# Side-chain recognition between a nanobody and an HPt domain-containing protein

The target, an HPt domain-containing protein from Glaciimonas sp. PCH181: MGAKTMMENAEENTGPDAELALLIQALGRDYADKLPAKFAQMFAALQNVRDNLDNALKRKEAVSELFHLLHSLSGSAGSFGFNTLGAQARQLEHKMTATMAADVWSESALTELRVGLSELEAHLPVMTIANPQQQDA

The starting binder, a 118-residue nanobody: QVQLVQSGGGLVQAGGSLRLSCAASVRISSLYRIGWYRQAPGKQRELVADISGDGDIYYADSGKGRFTISRDNAKNTVYLQMNRLKPEDTAVYYCHALLPSTLFSTAWGQGTQVTVSS

Predicted starting complex, target first:
């Protein structure tokens, strides 16, 4: 075991990469702290879709809000260390975009989206509990 | 306002290949997503594959591993390469785009029949 090898390993363990990892972890915690509010907004937007089925403009406004919230979640979660959440949000986003394409907002379609949001939100406790298994935390 | 013009499709034997094309009247990078849906007789229209303006690709399970979506930004065109086709892939294939606007808007291509004989 040479001095160069030990110094090289020590530099990798304590250098700028370690500082960057700590910063990313802090940003990930801040991102996670905002998720409950984001889910509340998504559930409210979905309810607004249901409440405005007979008003095409207001329905489209509510659909747009829900889509953009879900799209933002699916696109950003991985960047903040929540790869599993991001991947699962992307799956729900595809169901959302398929419903938007059909433009049929039946009770069954609304229920499937609500259940999907609930299942997605349920993963938030998993991020804090399953530390060795979670790459998103 | 966005026009999607499809080409490709037709009759092919099981195990064969087809390539579908969809030319958009706008740049692909300006779309939220663009891709293909299909509708088999007696079934509802279902997502096959799509790609975002930033290049994020999604494949539905029915074609995963056999179908490849790609794009040519210079031609404003997306392609669906379909390999190892099965009779169950017989359907009308529709190009679909989700576009930014004040809220959002959608566009559909005219549809292309794909028939896979056994």
């Amino acid at each position: 075991m040479g001095a160069k090898t030990m110094m090289e390993n020590a530099e990798e363990n304590t250098g700028p990469d370690a500082e960057l990892a700590l910063l990313i972890q802090a940003l990930g915690r801040d991102y996670a702290d905002k998720l409950p509010a984001k889910f509340a907004q998504m559930f409210a937007a979905l309810q607004n879709v249901r409440d405005n089925l007979d008003n095409a403009l207001k329905r489209k406004e509510a659909v747009s809000e829900l889509f953009h919230l879900l799209h933002s979640l699916s696109g950003s979660a991985g960047s903040f260390g929540f790869n599993t959440l991001g991947a699962q949000a992307r799956q729900l986003e595809h169901k959302m975009t398929a419903t938007m394409a059909a433009d049929v907002w039946s009770e069954s379609a609304l229920t499937e989206l609500r259940v999907g949001l609930s299942e997605l939100e349920a993963h938030l406790p998993v991020m804090t509990i399953a530390n060795p298994q979670q790459q998103d935390a | 306002q966005v026009q999607l013009v499809q080409s490709g499709g037709g009759l092919v034997q099981a195990g064969g290949s087809l390539r579908l094309s969809c030319a958009a009247s706008v740049r692909i990078s300006s779309l939220y997503r663009i891709g293909w849906y299909r509708q088999a007789p007696g079934k509802q229209r279902e997502l096959v594959a799509d790609i975002s303006g930033d290049g994020d690709i999604y494949y539905a399970d029915s074609g995963k591993g056999r179908f490849t979506i790609s794009r040519d930004n210079a031609k404003n065109t997306v392609y669906l390469q379909m390999n190892r086709l099965k009779p169950e892939d017989t359907a009308v294939y529709y190009c679909h785009a989700l576009l930014p606007s004040t809220l959002f808007s959608t566009a559909w291509g005219q549809g292309t029949q794909v028939t896979v004989s056994s």

The site is largely helical. Binder Leu103 and Phe104, in CDR3, lie against target Lys60 and Ser64, while Tyr32 of CDR1 meets target Phe67 and His68. CDR2 faces target Arg90 and His94, and framework residues Tyr37 and Trp108 rest on target Ala101. Numbering is sequential along each chain and follows no antibody scheme.

All structures here are computer models, and all effects on binding are predicted from them, not measured. Each trial modifies the parent, the best design up to that point.

Trial 1. Changing binder Leu98 to Ile and Leu103 to Thr sharply lowers predicted affinity. In the parent, these CDR3 leucines cover target Phe67 and Met100, and target Lys60, Glu61 and Ser64, respectively. The variant has no reliable bound model. Both replacements branch near the backbone and may fit poorly, but their effects cannot be separated.

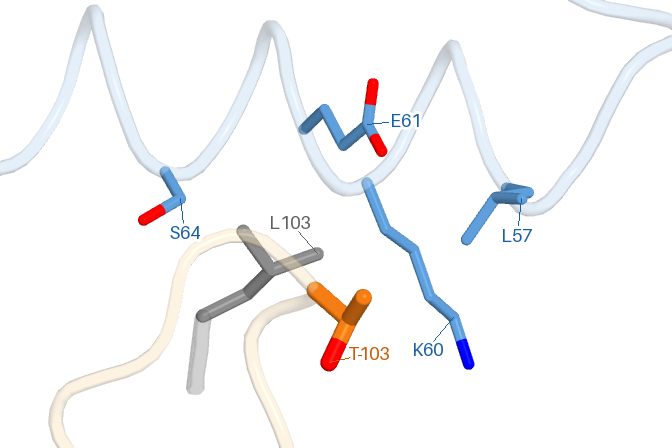
Binder Leu103 to Thr, with the old side chain gray, the new one orange, and target Leu57, Lys60, Glu61 and Ser64 blue. Only one of the repeated predictions is pictured each time, with dashes for its possible hydrogen bonds; the text goes by what most predictions agree on, which may be fewer bonds.

Trial 2. For binder Phe104 to Trp, the predicted outcome is a large loss of affinity. Phe104 sits against target Lys60, Val63, Ser64 and Met100, and its backbone hydrogen-bonds to Lys60. The variant cannot be placed with confidence; perhaps this parent does not accommodate the larger ring.

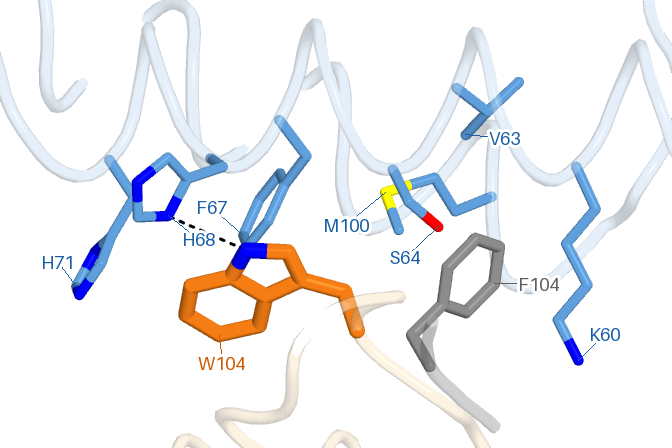
Binder Phe104 to Trp among target Lys60, Val63, Ser64, Phe67 and Met100.

Trial 3. Binder Asp56 to Gln is a probable severe impairment. The CDR2 aspartate forms a salt bridge with target Arg90, which a neutral amide cannot reproduce. Charge or added length may matter, though the variant's own contacts are uncertain.

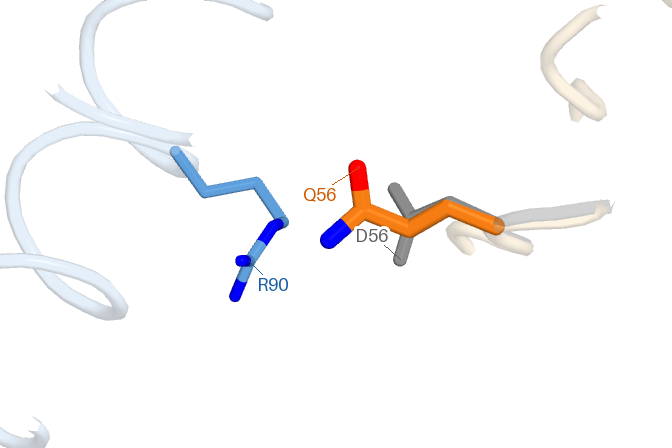
Binder Asp56 to Gln beside target Arg90, with the variant overlaid on the parent's pose.

Trial 4. With binder Asp50 to Leu, computed affinity worsens greatly. This CDR2 residue only grazes target His94, and no dependable pose emerges for the variant. So slight a contact does not explain the loss.

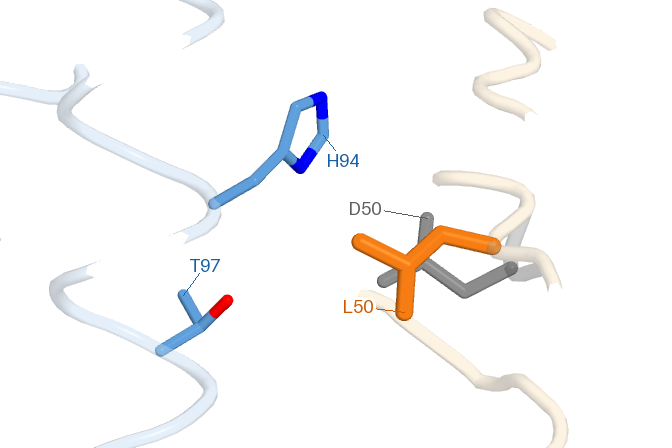
Binder Asp50 to Leu, superimposed on the parent's pose, near target His94 and Thr97.

Trial 5. Carrying Tyr32 to Phe and Ser105 to Leu, the binder is predicted to be badly impaired. Tyr32 lies against target Phe67 and His68 and hydrogen-bonds to the histidine, whereas Ser105 of CDR3 has no lasting contact. Removal of the tyrosine hydroxyl is a plausible cause, but the variant's placement is unresolved and neither mutation is tested alone.

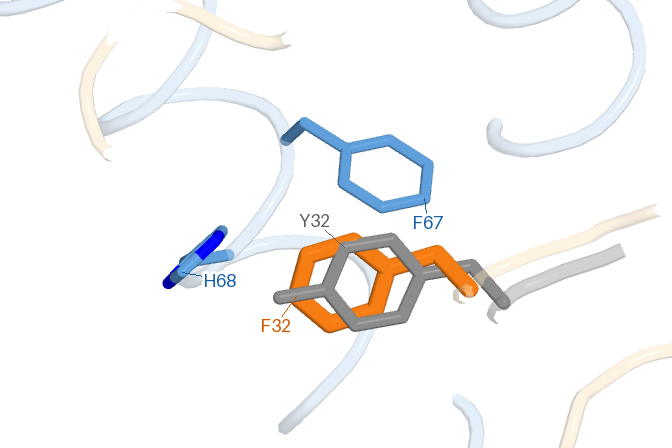
Binder Tyr32 to Phe beside target Phe67 and His68.

Trial 6. The binder variant Leu103 to Asn is expected to bind far more weakly than the parent. No trustworthy complex is obtained. Leucine may cover the hydrocarbon portions of target Lys60 and Glu61, a role that suits a polar amide poorly.

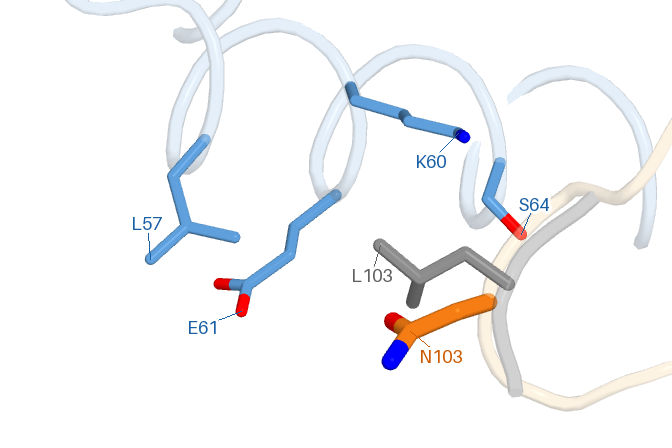
Binder Leu103 to Asn with target Leu57, Lys60, Glu61 and Ser64.

Trial 7. Changing binder His96 to Tyr lowers predicted affinity steeply. His96, at the base of CDR3, touches target Ala101. A longer aromatic side chain might crowd this spot, although there is no firm model to show it.

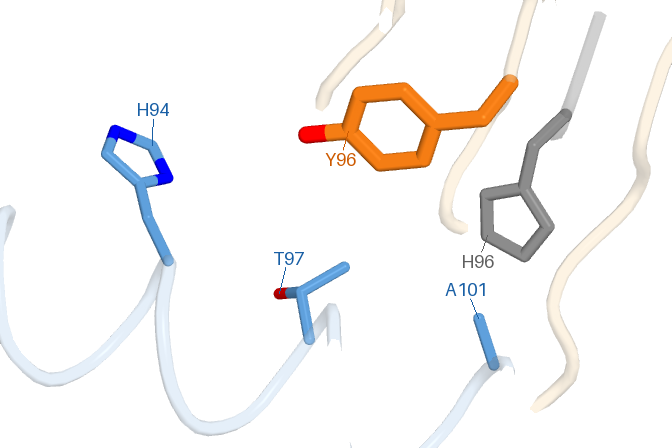
Binder His96 to Tyr near target His94, Thr97 and Ala101.

Trial 8. For binder Asp56 to Asn with Phe104 to Leu, the prediction is a heavy loss of affinity. One mutation removes the charge paired with target Arg90, and the other removes the ring lying on target Val63 and Met100. Either could contribute, and the new binding geometry is undetermined.

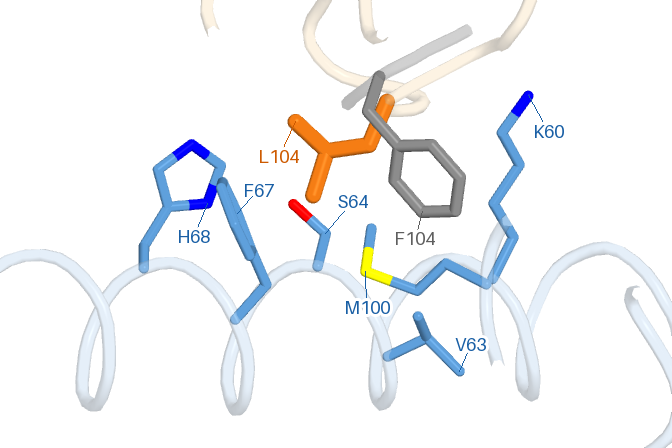
Binder Phe104 to Leu, overlaid on the parent's pose, with target Lys60, Val63, Ser64 and Met100.

Trial 9. Binder Asp50 to Thr is a probable major impairment. No convincing pose results, and the aspartate's marginal contact with target His94 again explains little. Since leucine and threonine both fare badly, Asp50 may support the binder's own structure. The starting design remains the parent.

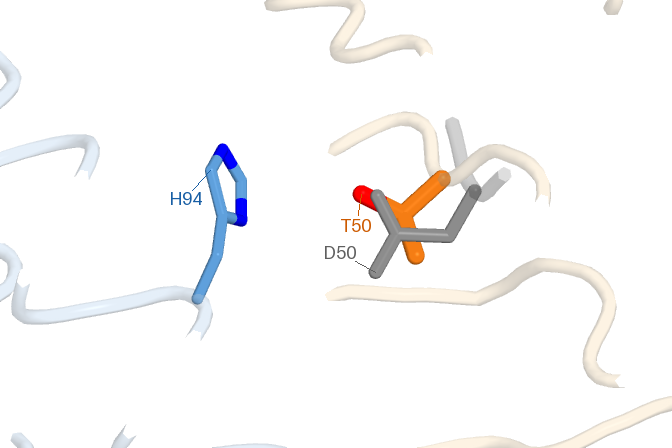
Binder Asp50 to Thr beside target His94.

Trial 10. With binder Tyr58 to Asn, predicted affinity improves. The smaller CDR2 residue still touches target His94, while nearby contacts change. Binder Arg33 gains contact with target Thr97, and binder Asp56 loses its salt bridge to target Arg90 but gains a hydrogen bond to His94. Removing the bulky ring may let this face settle more favorably. The variant becomes the parent.

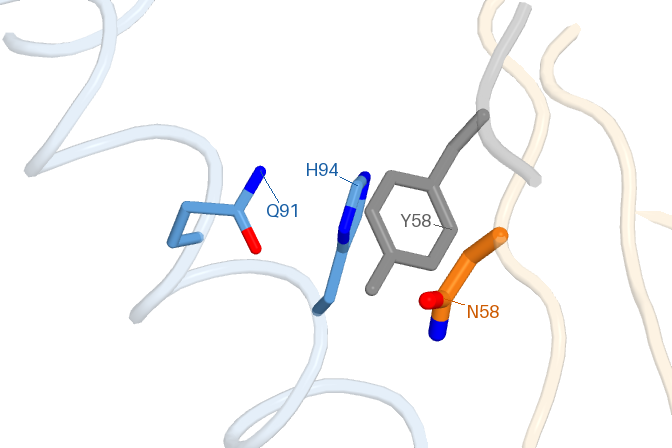
Binder Tyr58 to Asn with target Gln91 and His94.

Trial 11. Carrying Arg33 to Asn and Phe104 to Asn, the binder is greatly impaired in modelled binding. Arg33 of CDR1 touches target Thr97 but lies near the like charge of target Arg90. Any relief of repulsion may be outweighed by lost packing at either mutated position; the variant has no credible pose to settle the matter.

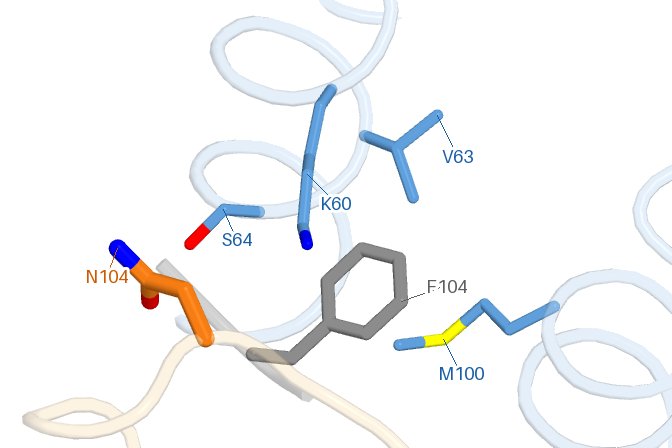
Binder Phe104 to Asn, superimposed on the parent's pose, among target Lys60, Val63, Ser64 and Met100.

Trial 12. The binder variant with Leu103 to Arg and Phe104 to Ile is predicted to bind much more weakly than the parent. Arg103 forms a salt bridge with target Glu61, but both mutated residues lose target Lys60. Ile104 also leaves target Val63 for Phe67 and His68, and its backbone hydrogen bond moves to target Ser64. Binder Tyr32 gains packing against target His68. The new contacts apparently cannot compensate for a displaced loop.

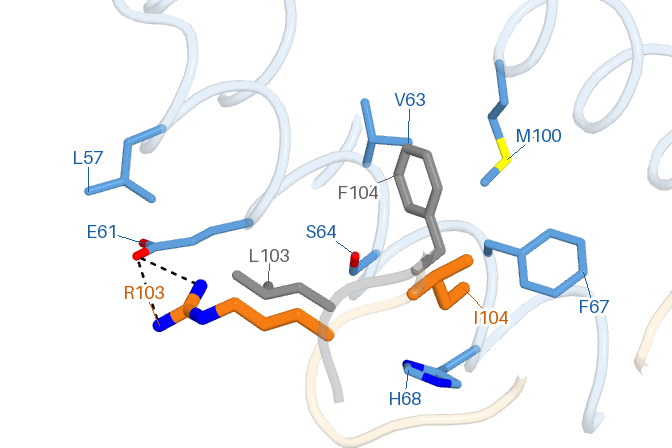
Binder Leu103 to Arg and Phe104 to Ile with target Glu61, Ser64, Phe67, His68 and Met100.

Trial 13. Changing binder Thr102 to Glu and Thr106 to Asn, both in CDR3, raises predicted affinity. Position 102 gives up a backbone hydrogen bond to target Ser64 and has no persistent partner. Position 106, previously unengaged, now hydrogen-bonds to the backbone of target Met100. That bond may help, but the mutations are not tested separately. Both are carried forward.

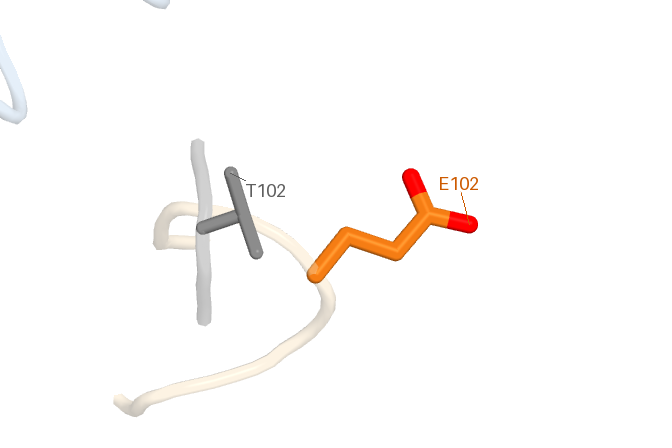
Binder Thr102 to Glu, with the old binder overlaid on the new pose and no target residue near enough to draw.

Trial 14. For binder Asn106 to Asp, the computed outcome is a large loss of affinity. The bond to the backbone of target Met100 disappears, probably because aspartate cannot donate a hydrogen to a carbonyl oxygen as asparagine can. Binder Tyr32 also loses its bond to target His68, and binder Phe104 its contact with target Val63, although binder Leu47 now reaches target Ala98.

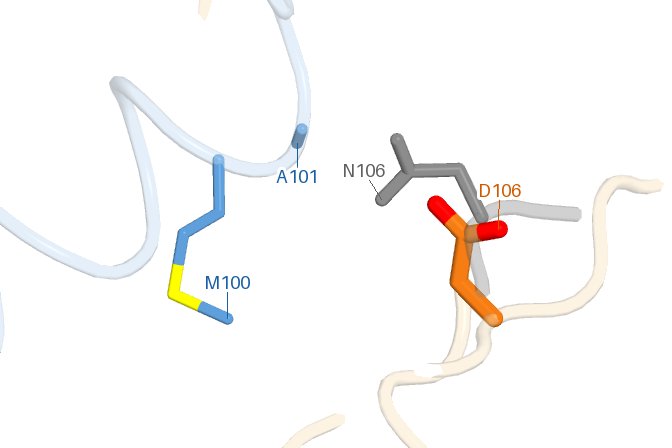
Binder Asn106 to Asp beside target Met100 and Ala101.

Trial 15. Binder Asp56 to Gln, made on the current parent, is a probable steep setback. Glutamine keeps contact with target Arg90 but loses the hydrogen bond to target His94. This parent has no salt bridge here to lose, which suggests that aspartate's short reach and hydrogen-bonding geometry matter in themselves.

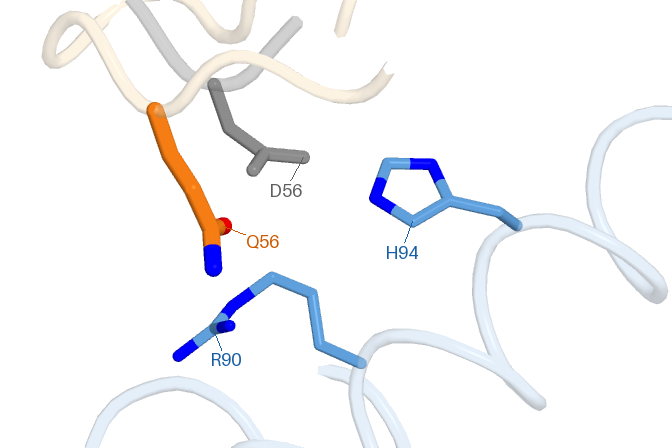
Binder Asp56 to Gln with target Arg90 and His94.

Trial 16. With binder Phe104 to Trp on the current parent, predicted affinity improves. Tryptophan keeps the phenylalanine's contacts, reaches target loop residues Asp103 and Trp105, and adds a hydrogen bond to the backbone of target Lys60, presumably through its ring NH. Binder Glu102 gains a salt bridge and a backbone hydrogen bond to that lysine, and binder Asp56 regains its salt bridge with target Arg90. The same mutation fares badly in trial 2, so its value appears to depend on one or more of the intervening changes. The variant becomes the parent.

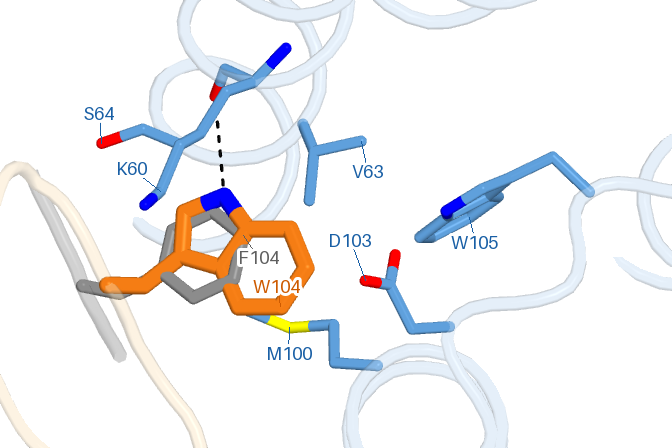
Binder Phe104 to Trp among target Lys60, Val63, Ser64, Met100, Asp103 and Trp105.

Trial 17. Carrying Leu98 to Phe, the binder is predicted to be strongly impaired. The ring keeps leucine's contacts with target Thr97 and Met100 and adds Ala101. However, binder Tyr32 exchanges its hydrogen bond to target His68 for one to target Glu93, and touches Thr97 in place of binder Arg33. The salt bridge from binder Asp56 to target Arg90 also breaks. The extra bulk seems to push the interface out of register.

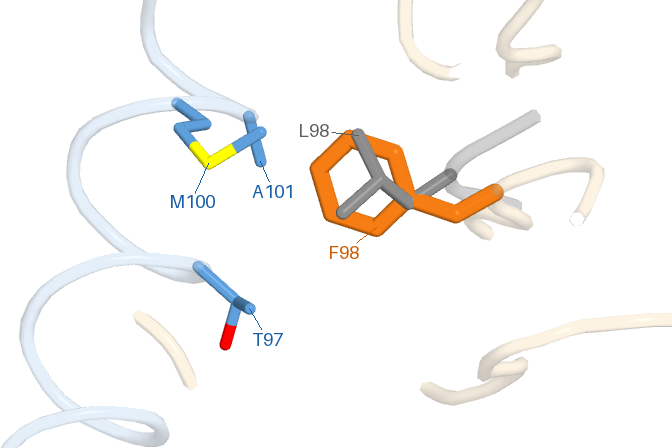
Binder Leu98 to Phe near target Thr97, Met100 and Ala101.

Trial 18. The binder variant with Asp56 to Val and Leu98 to Ile is expected to bind far more weakly than the parent. Valine cannot make aspartate's polar bonds to target Arg90 and His94, and isoleucine changes the shape presented to target Thr97 and Met100. The complex is not reliably modelled, and the loss cannot be assigned to either mutation.

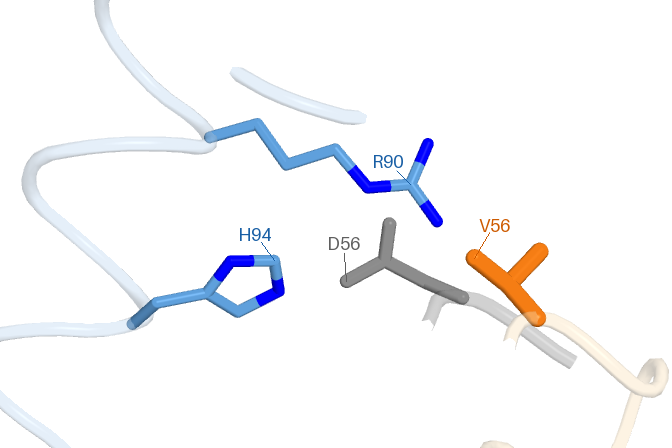
Binder Asp56 to Val beside target Arg90 and His94.

The best design comes from trial 16. It combines Tyr58 to Asn, Thr102 to Glu, Phe104 to Trp and Thr106 to Asn, has a confidently modelled interface, and is predicted to bind far better than the start.

Its sequence: QVQLVQSGGGLVQAGGSLRLSCAASVRISSLYRIGWYRQAPGKQRELVADISGDGDINYADSGKGRFTISRDNAKNTVYLQMNRLKPEDTAVYYCHALLPSELWSNAWGQGTQVTVSS

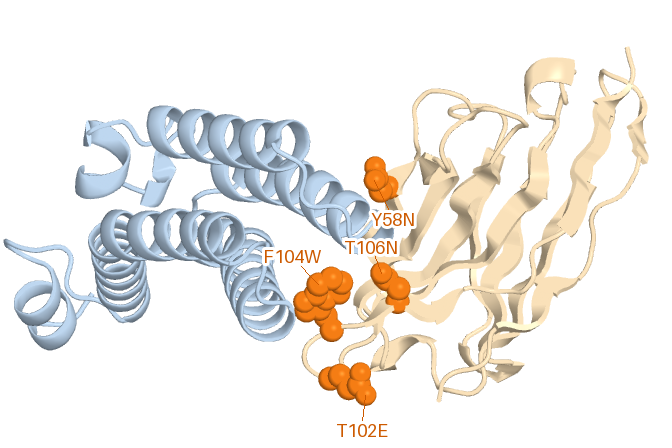
The final complex, with the target pale blue, the binder pale orange, and side chains that differ from the start as orange spheres.

The predictions favor a binder whose CDR3 combines nonpolar packing with hydrogen bonds to the target's backbone. Leu98 and Leu103 supply packing, Asn106 bonds to the backbone of target Met100 and Ala101, and Glu102 pairs with target Lys60. Binder position 104 appears to need an aromatic ring, with tryptophan preferred once Asn58, Glu102 and Asn106 are present. Facing target Arg90 and His94, the models favor the short polar side chains of binder Asp56 and Asn58. They also favor keeping binder Asp50 and His96, and probably the Tyr32 hydroxyl that meets target His68.

The predictions weigh against extra bulk at binder positions 96 and 98, a small polar residue at 103, a longer neutral one at 56, and an acid at 106. An added contact or salt bridge is not expected to help if it displaces the interactions around it.